The target is a TatD family deoxyribonuclease from Dialister.

Target sequence: MIFFDTHAHMYDKAFDKDRDELLKLLEKLEYKIVCPSENYETSLQSIELSKKFKNLYAAIGIHPYFAEIDKKCDLKKIFDLVKANSEVVAIGEIGLDYYDKNNNREIQKEYFINQINIAQETDLPIIIHDRKAHGDIFSIIKKMKKHNLRGIMHSFSGSIEFANEMIKSDFYISFAGPVAYKNSKRIKEIARIIPLERMLIETDSPYMTPPPFTGQRNTSLNLYYIAKEIAALRNISIEKIIEITYQNAMDIYGLR

Starting binder: FDFDFDSDSDDEEGIRNSPNFKAFYKAMKKFRFGDDDDEDDESEDGKHVVENALFLFLLKRKR

Structure prediction before any mutation:
Amino acid sequence: MIFFDTHAHMYDKAFDKDRDELLKLLEKLEYKIVCPSENYETSLQSIELSKKFKNLYAAIGIHPYFAEIDKKCDLKKIFDLVKANSEVVAIGEIGLDYYDKNNNREIQKEYFINQINIAQETDLPIIIHDRKAHGDIFSIIKKMKKHNLRGIMHSFSGSIEFANEMIKSDFYISFAGPVAYKNSKRIKEIARIIPLERMLIETDSPYMTPPPFTGQRNTSLNLYYIAKEIAALRNISIEKIIEITYQNAMDIYGLR
Amino acid sequence: FDFDFDSDSDDEEGIRNSPNFKAFYKAMKKFRFGDDDDEDDESEDGKHVVENALFLFLLKRKR
Repeated sequence: MIFFDTHAHMYDKAFDKDRDELLKLLEKLEYKIVCPSENYETSLQSIELSKKFKNLYAAIGIHPYFAEIDKKCDLKKIFDLVKANSEVVAIGEIGLDYYDKNNNREIQKEYFINQINIAQETDLPIIIHDRKAHGDIFSIIKKMKKHNLRGIMHSFSGSIEFANEMIKSDFYISFAGPVAYKNSKRIKEIARIIPLERMLIETDSPYMTPPPFTGQRNTSLNLYYIAKEIAALRNISIEKIIEITYQNAMDIYGLR
Repeated sequence: FDFDFDSDSDDEEGIRNSPNFKAFYKAMKKFRFGDDDDEDDESEDGKHVVENALFLFLLKRKR
């Protein structure tokens, strides 16, 4: 049985002192990891790590925060990187973040739409960042839906109705540390009831550390606490959660 | 890392006392607590790290 962390930013500064040693331990434990990028520079870093560690896979893209502060030329560079690097398993992290009322929603939508086009042209799944933008995410996905538009709702935080609509649109629902937070009643309800064949787990390392270690640096080793919480919510074994979420991750990322 | 997922014992108490588990657990403590390795195994935080480490060790031992 293999833990699959579907979302960990292993290039992050938080790992500068011990990244390689941590990744060697995770390799010895037979973890699989997808490392999503946030801009062109971290896309290069993600690819470099995936070449160095066989259990780590790259996803590349421009995160909505960097869409607001970055330049248009990076999208062509993203397409070129996908074509040149077979280690790339997804376009991500992409999407919309409306948390700050001063966000430039139009530039975020432009980048999100254009990166969906890249994913469809390259036949790769997408990894969606969605914060307070559920309506626009759903509207864009429905408008752009073609037979090969598929992906992952990263660290899902929407309603059960939104989860069901995204599942109908060929998306997986991924649970990060917040599923284990005491006050995350809606996230826990969703984890209780969605089809297990559409469930993923992730850490979002170095962020979103689950109990009991909230407030400290997260690592893929903490995926255990997330799987344990979901197993309790579903009244099934931790091993069953690991097995199902591993197979789902292998399926969406096109891994054999 | 200077261990594998082997032990002379088949029960939880014997595995926790094995040299390979202790080396593995020390490695896990390092990434959880940094280089500060004086966190008490009997503390609530230490017990959670031991639980995780034992689960992983047993999972790979049974391969």

Every structure and binding effect here is a computational prediction, with no experimental measurement behind it.

## Round 1: position 24

The predicted verdict on leucine in place of the binder's Phe24 is sharply reduced binding. The phenylalanine, on helix 2, lies against the target's Leu25 and Leu29; with leucine, no reliable bound arrangement emerges. Perhaps this design needs the ring's reach there. We keep the starting sequence.

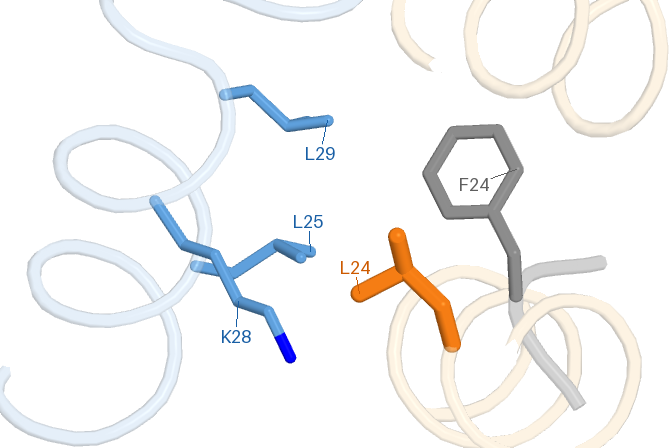
Leucine in place of Phe24 near target Leu25 and Leu29, with the old side chain gray, the new one orange and target residues blue. Throughout, dashed lines are the polar contacts of just the one model drawn; only those that persist from model to model count as bonds in the text.

## Round 2: position 32

Provided phenylalanine stands in place of Arg32, the binder's hold is expected to tighten. The arginine, on helix 2, touches target Phe213 and hydrogen-bonds to Gln216. The ring gives up that bond but meets both Phe213 and Leu221, which suggests that this patch rewards nonpolar contact. This becomes the running best.

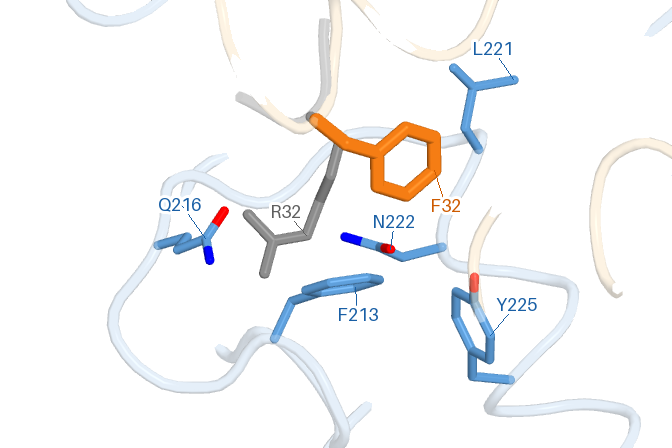
Phenylalanine in place of Arg32, with target Phe213, Gln216 and Leu221.

## Round 3: position 52

With glutamine in place of Asn52, on helix 3, the binder is predicted to bind as before. Both amides hydrogen-bond to the target's Leu221 backbone and Tyr225, and both rest against Tyr224 and Tyr225. The extra length seems to add nothing, so Asn52 stays.

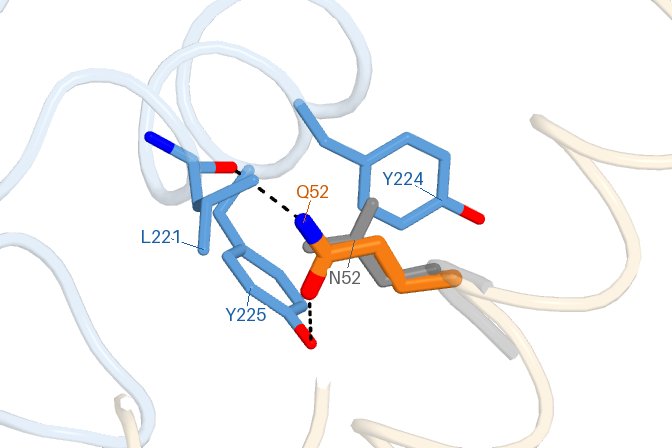
Glutamine in place of Asn52, with target Leu221, Tyr224 and Tyr225.

## Round 4: positions 24 and 60

Next comes leucine in place of Phe24, with phenylalanine in place of Lys60. Predicted verdict: a badly impaired binder. In the running best, Phe24 touches target Leu29, while Lys60, on helix 3, hydrogen-bonds to the Leu29 backbone and forms a salt bridge with Glu30. The variant cannot be placed reliably. Leu24 alone did this earlier, so we learn little about Phe60 and keep neither.

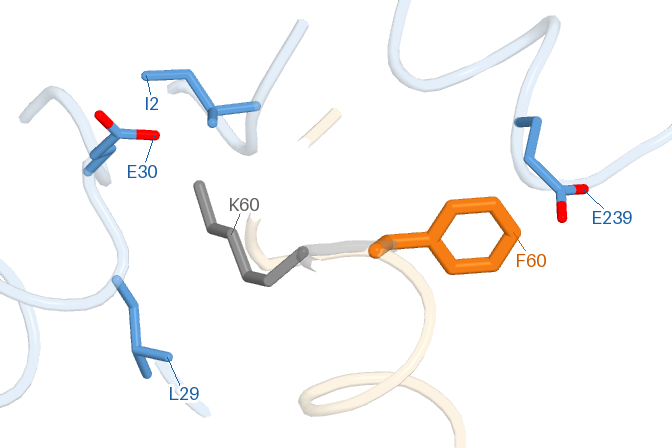
Phenylalanine in place of Lys60, overlaid on the earlier design's pose near target Ile2, Leu29 and Glu30.

## Round 5: positions 31 and 52

The computed verdict on asparagine in place of Phe31 and leucine in place of Asn52 is reduced binding. Phe31, on helix 2, nestles among the target's Asp18, Glu21, Leu22, Leu25 and Leu221; the small, polar asparagine reaches only Leu221. Leu52 still lies against Tyr224 and Tyr225 but cannot make the amide's hydrogen bonds. Losing the ring is a plausible cause, though the edits are not separated. Both are dropped.

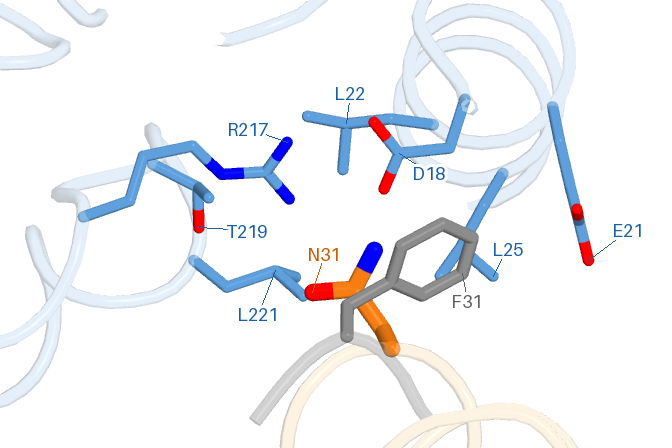
Asparagine in place of Phe31, with target Asp18, Glu21, Leu22, Leu25 and Leu221.

## Round 6: positions 52 and 60

Given phenylalanine in place of Asn52 and arginine in place of Lys60, the binder's grip is predicted to stay about the same. Phe52 exchanges hydrogen bonds for nonpolar contact with target Leu221 and Tyr224. Arg60 preserves the salt bridge to Glu30 and shifts its backbone hydrogen bond from Leu29 to Lys28. The bonds from position 52 thus look dispensable, unless the arginine compensates. The running best stands.

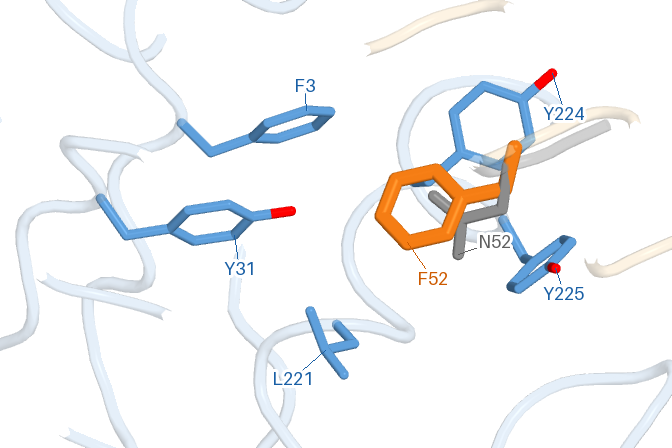
Phenylalanine in place of Asn52, with target Leu221, Tyr224 and Tyr225.

## Round 7: positions 24 and 32

After we put tyrosine in place of Phe24 and isoleucine in place of Phe32, the binder is expected to bind far more loosely. The original rings touch target Leu29 and the Phe213–Leu221 patch, respectively; the variant has no dependable placement. A hydroxyl may be unwelcome at 24, or branched isoleucine may fit poorly at 32, but we cannot tell which. Neither goes forward.

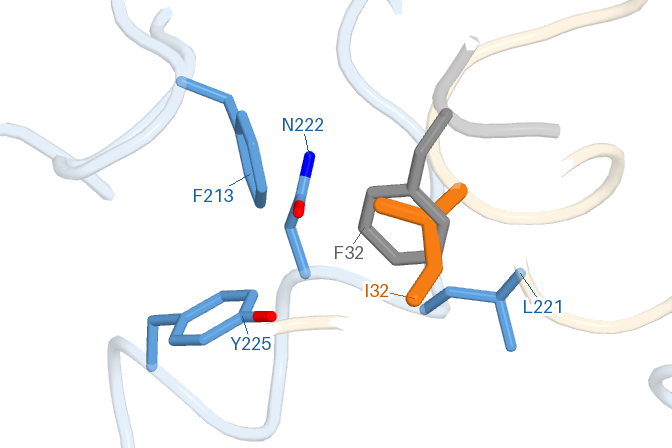
Isoleucine in place of Phe32, overlaid on the earlier design's pose near target Phe213 and Leu221.

## Round 8: position 45

Now take glutamate in place of Asp45, on helix 3. Predicted verdict: an equivalent binder. The longer acid keeps contact with target Phe213 and adds a hydrogen bond to Gln216. Such a bond may do little more than replace one to water. Asp45 remains.

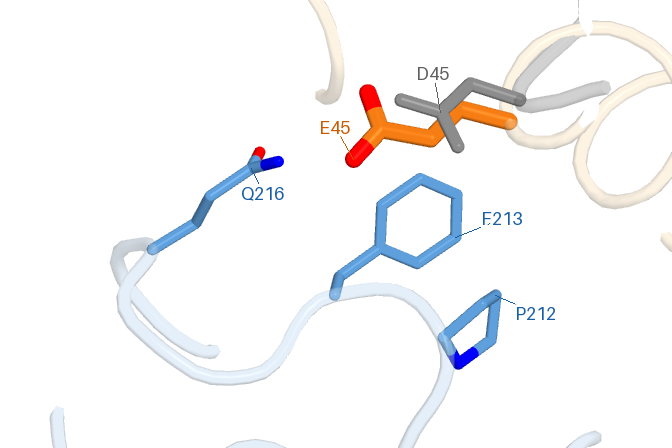
Glutamate in place of Asp45, with target Phe213 and Gln216.

## Round 9: positions 1 and 60

The predicted verdict on tyrosine in place of Phe1 and leucine in place of Lys60 is improved binding. In the binder's opening loop, Tyr1 keeps the ring's contacts with target Glu21, Lys24 and Leu25, reaches Lys28, and hydrogen-bonds to Glu21's side chain and backbone. Leu60 surrenders the lysine's salt bridge and hydrogen bond, settling against Ile2, Leu29 and Glu30. Either the new polar bonds or the added nonpolar contact could be responsible. Both edits enter the running best.

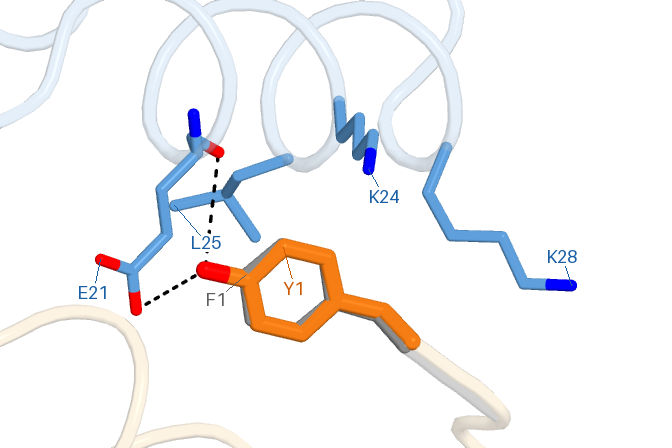
Tyrosine in place of Phe1, with target Glu21, Lys24, Leu25 and Lys28.

## Round 10: position 32

With tyrosine in place of Phe32, the binder's hold is expected to change little. The ring still meets target Phe213 and Leu221, and the hydroxyl adds a hydrogen bond to Asn222. Small losses elsewhere, including the contact between binder Met28 and target Leu221, may offset it. The running best keeps Phe32.

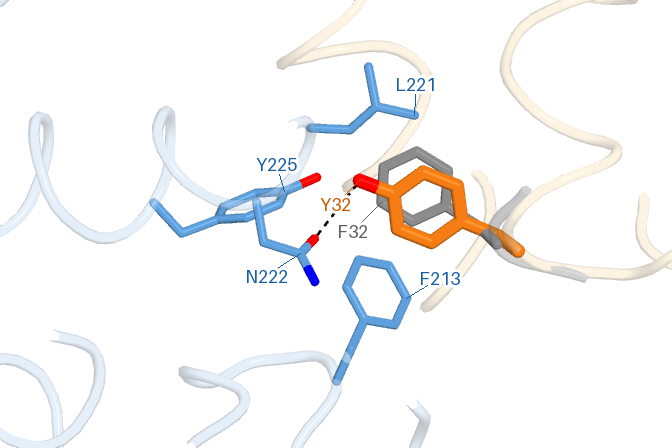
Tyrosine in place of Phe32, with target Phe213, Leu221 and Asn222.

## Round 11: positions 24 and 32

Once we have leucine in place of Phe24 and tyrosine in place of Phe32, the binder is predicted to bind more tightly. Tyr32 again bonds to target Asn222, while Leu24 only grazes the Leu29 that the ring leaned on. Binder Ala27 now reaches target Leu25, and binder Phe3 regains a backbone hydrogen bond to Lys28, though Tyr1 loses its bond to the Glu21 side chain.

Tyr32 alone made no clear difference, so Leu24 appears to help in this setting, despite its earlier cost. The smaller residue might let helix 2 settle differently, but the contacts do not really explain the reversal. We carry both edits forward.

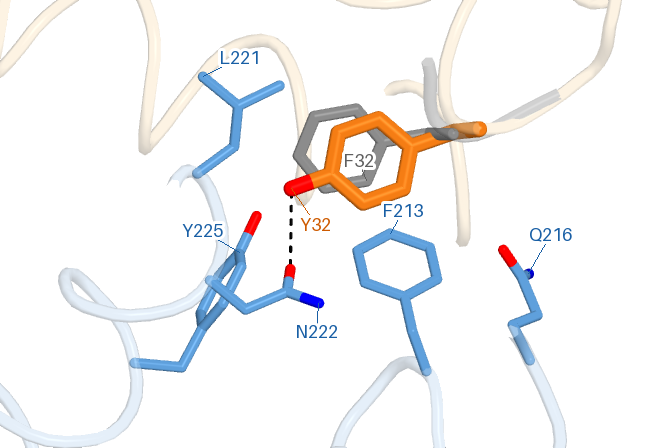
Tyrosine in place of Phe32 in the double variant, with target Phe213, Leu221 and Asn222.

## Round 12: positions 32 and 60

This variant has glutamate in place of both Tyr32 and Leu60. Predicted verdict: a severely impaired binder. Glu32 retains target Phe213 but loses Leu221 and Asn222. Glu60 gives up the leucine's contacts and brings a negative charge close to the target's Glu30. Lost nonpolar contact and repulsion may both contribute, and the edits are discarded.

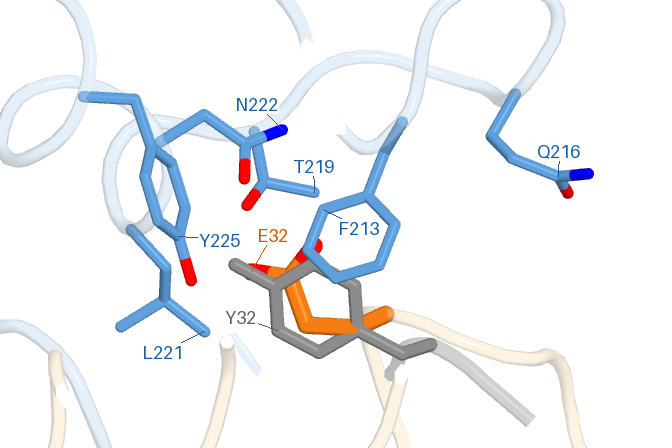
Glutamate in place of Tyr32, with target Phe213, Leu221 and Asn222.

## Round 13: position 56

The computed verdict on phenylalanine in place of Leu56 is greatly reduced binding. The leucine, on helix 3, fits against the target's Phe3 and Tyr31, whereas the variant yields no trustworthy complex. The larger, rigid ring probably crowds this spot. Leu56 stays.

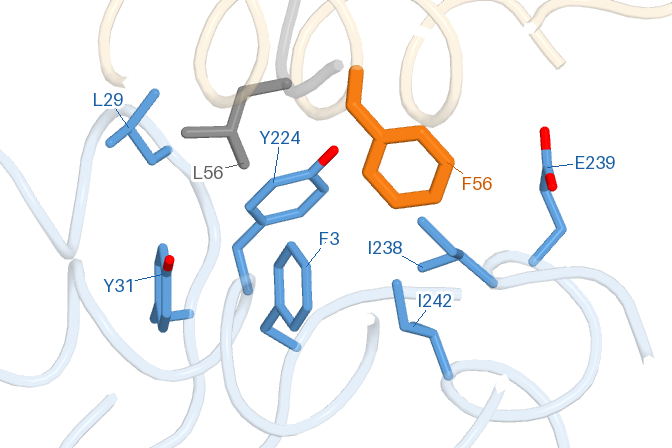
Phenylalanine in place of Leu56, with target Phe3, Leu29 and Tyr31.

## Round 14: positions 51 and 60

Put valine in place of Glu51 and glutamine in place of Leu60, and the binder's hold is predicted to loosen drastically. Glu51, on helix 3, hydrogen-bonds to target Tyr224 and pairs with Lys228, neither of which valine's side chain can do. Glutamine makes position 60 polar beside target Ile2 and Leu29. With no credible bound structure, we cannot divide the blame. The running best is unchanged.

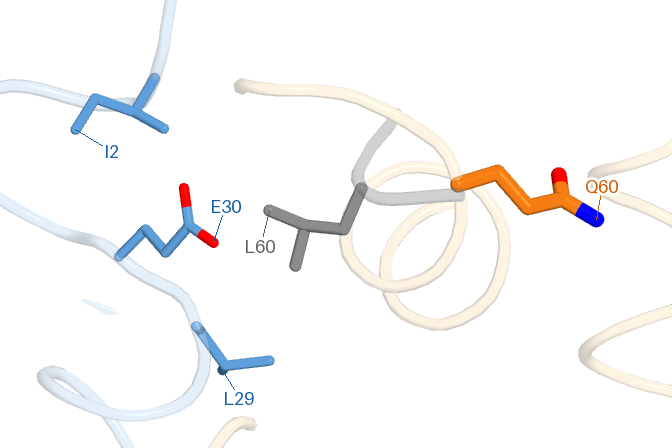
Glutamine in place of Leu60, overlaid on the earlier design's pose near target Ile2, Leu29 and Glu30.

## Round 15: positions 5 and 59

With glutamine in place of Phe5 and lysine in place of Leu59, the binder is expected to bind much more loosely. Phe5 covers target Lys28 and Leu29, but glutamine finds no lasting partner, and binder Tyr1 and Phe3 lose contacts too. Position 59, on helix 3, only brushes target Glu239 with either residue. This points toward a loosened opening loop, although that edit is not tested alone. We keep neither.

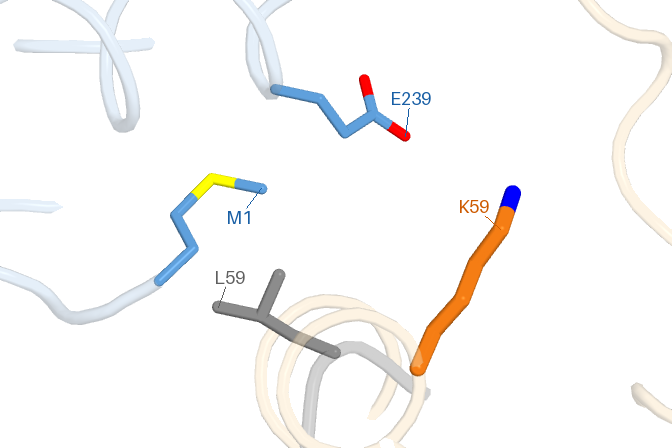
Lysine in place of Leu59, with target Met1 and Glu239.

## Round 16: positions 3 and 55

Here we have glutamine in place of the binder's Phe3 and histidine in place of Phe55. Predicted verdict: an impaired binder. Gln3 lets go of target Lys28, and Tyr1 loses contacts as well. Phe55, on helix 3, spans the target's Phe3, Tyr224, Ile238, Glu239 and Ile242; histidine rests only on Tyr224 and hydrogen-bonds to Glu239. That bond seemingly cannot repay the losses at both sites, and the pair is set aside.

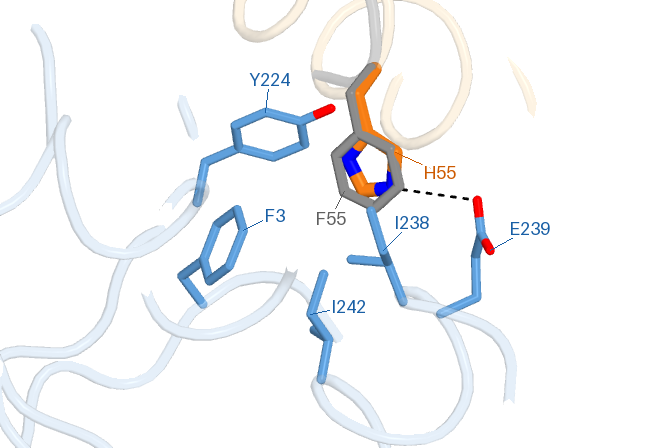
Histidine in place of Phe55, with target Phe3, Tyr224, Ile238, Glu239 and Ile242.

## What the target wants

The overall best is the round 11 design, carrying Tyr1, Leu24, Tyr32 and Leu60. It is predicted to bind far better than the start, with a confidently modelled interface.

Final binder: YDFDFDSDSDDEEGIRNSPNFKALYKAMKKFYFGDDDDEDDESEDGKHVVENALFLFLLLRKR

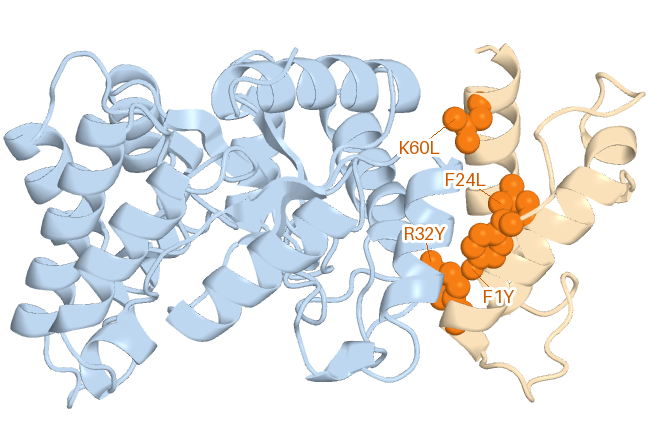
The final complex, with the target pale blue, the binder pale orange and side chains that differ from the start as orange spheres.

The predictions favor aromatic and nonpolar side chains at the main contacts. The clearest cases are a ring at binder position 32, against target Phe213 and Leu221, and leucine rather than phenylalanine at 56. Paired edits also support keeping Phe31 by target Leu22 and Leu25, Phe55 by Ile238 and Ile242, and rings at 1, 3 and 5 along the target helix from Glu21 to Leu29.

Among the polar positions, they favor retaining Glu51 opposite target Lys228, again on paired evidence. Positions 45 and 52 look more forgiving, and an extra hydrogen bond alone brings no clear gain. Leucine suits position 60, though lysine and arginine are tolerated.

The predictions argue against small or polar replacements for the contacting rings, extra bulk at 56, and an acid facing target Glu30. Position 24 depends on its surroundings: leucine is favored there only in the design that also carries Tyr1, Tyr32 and Leu60.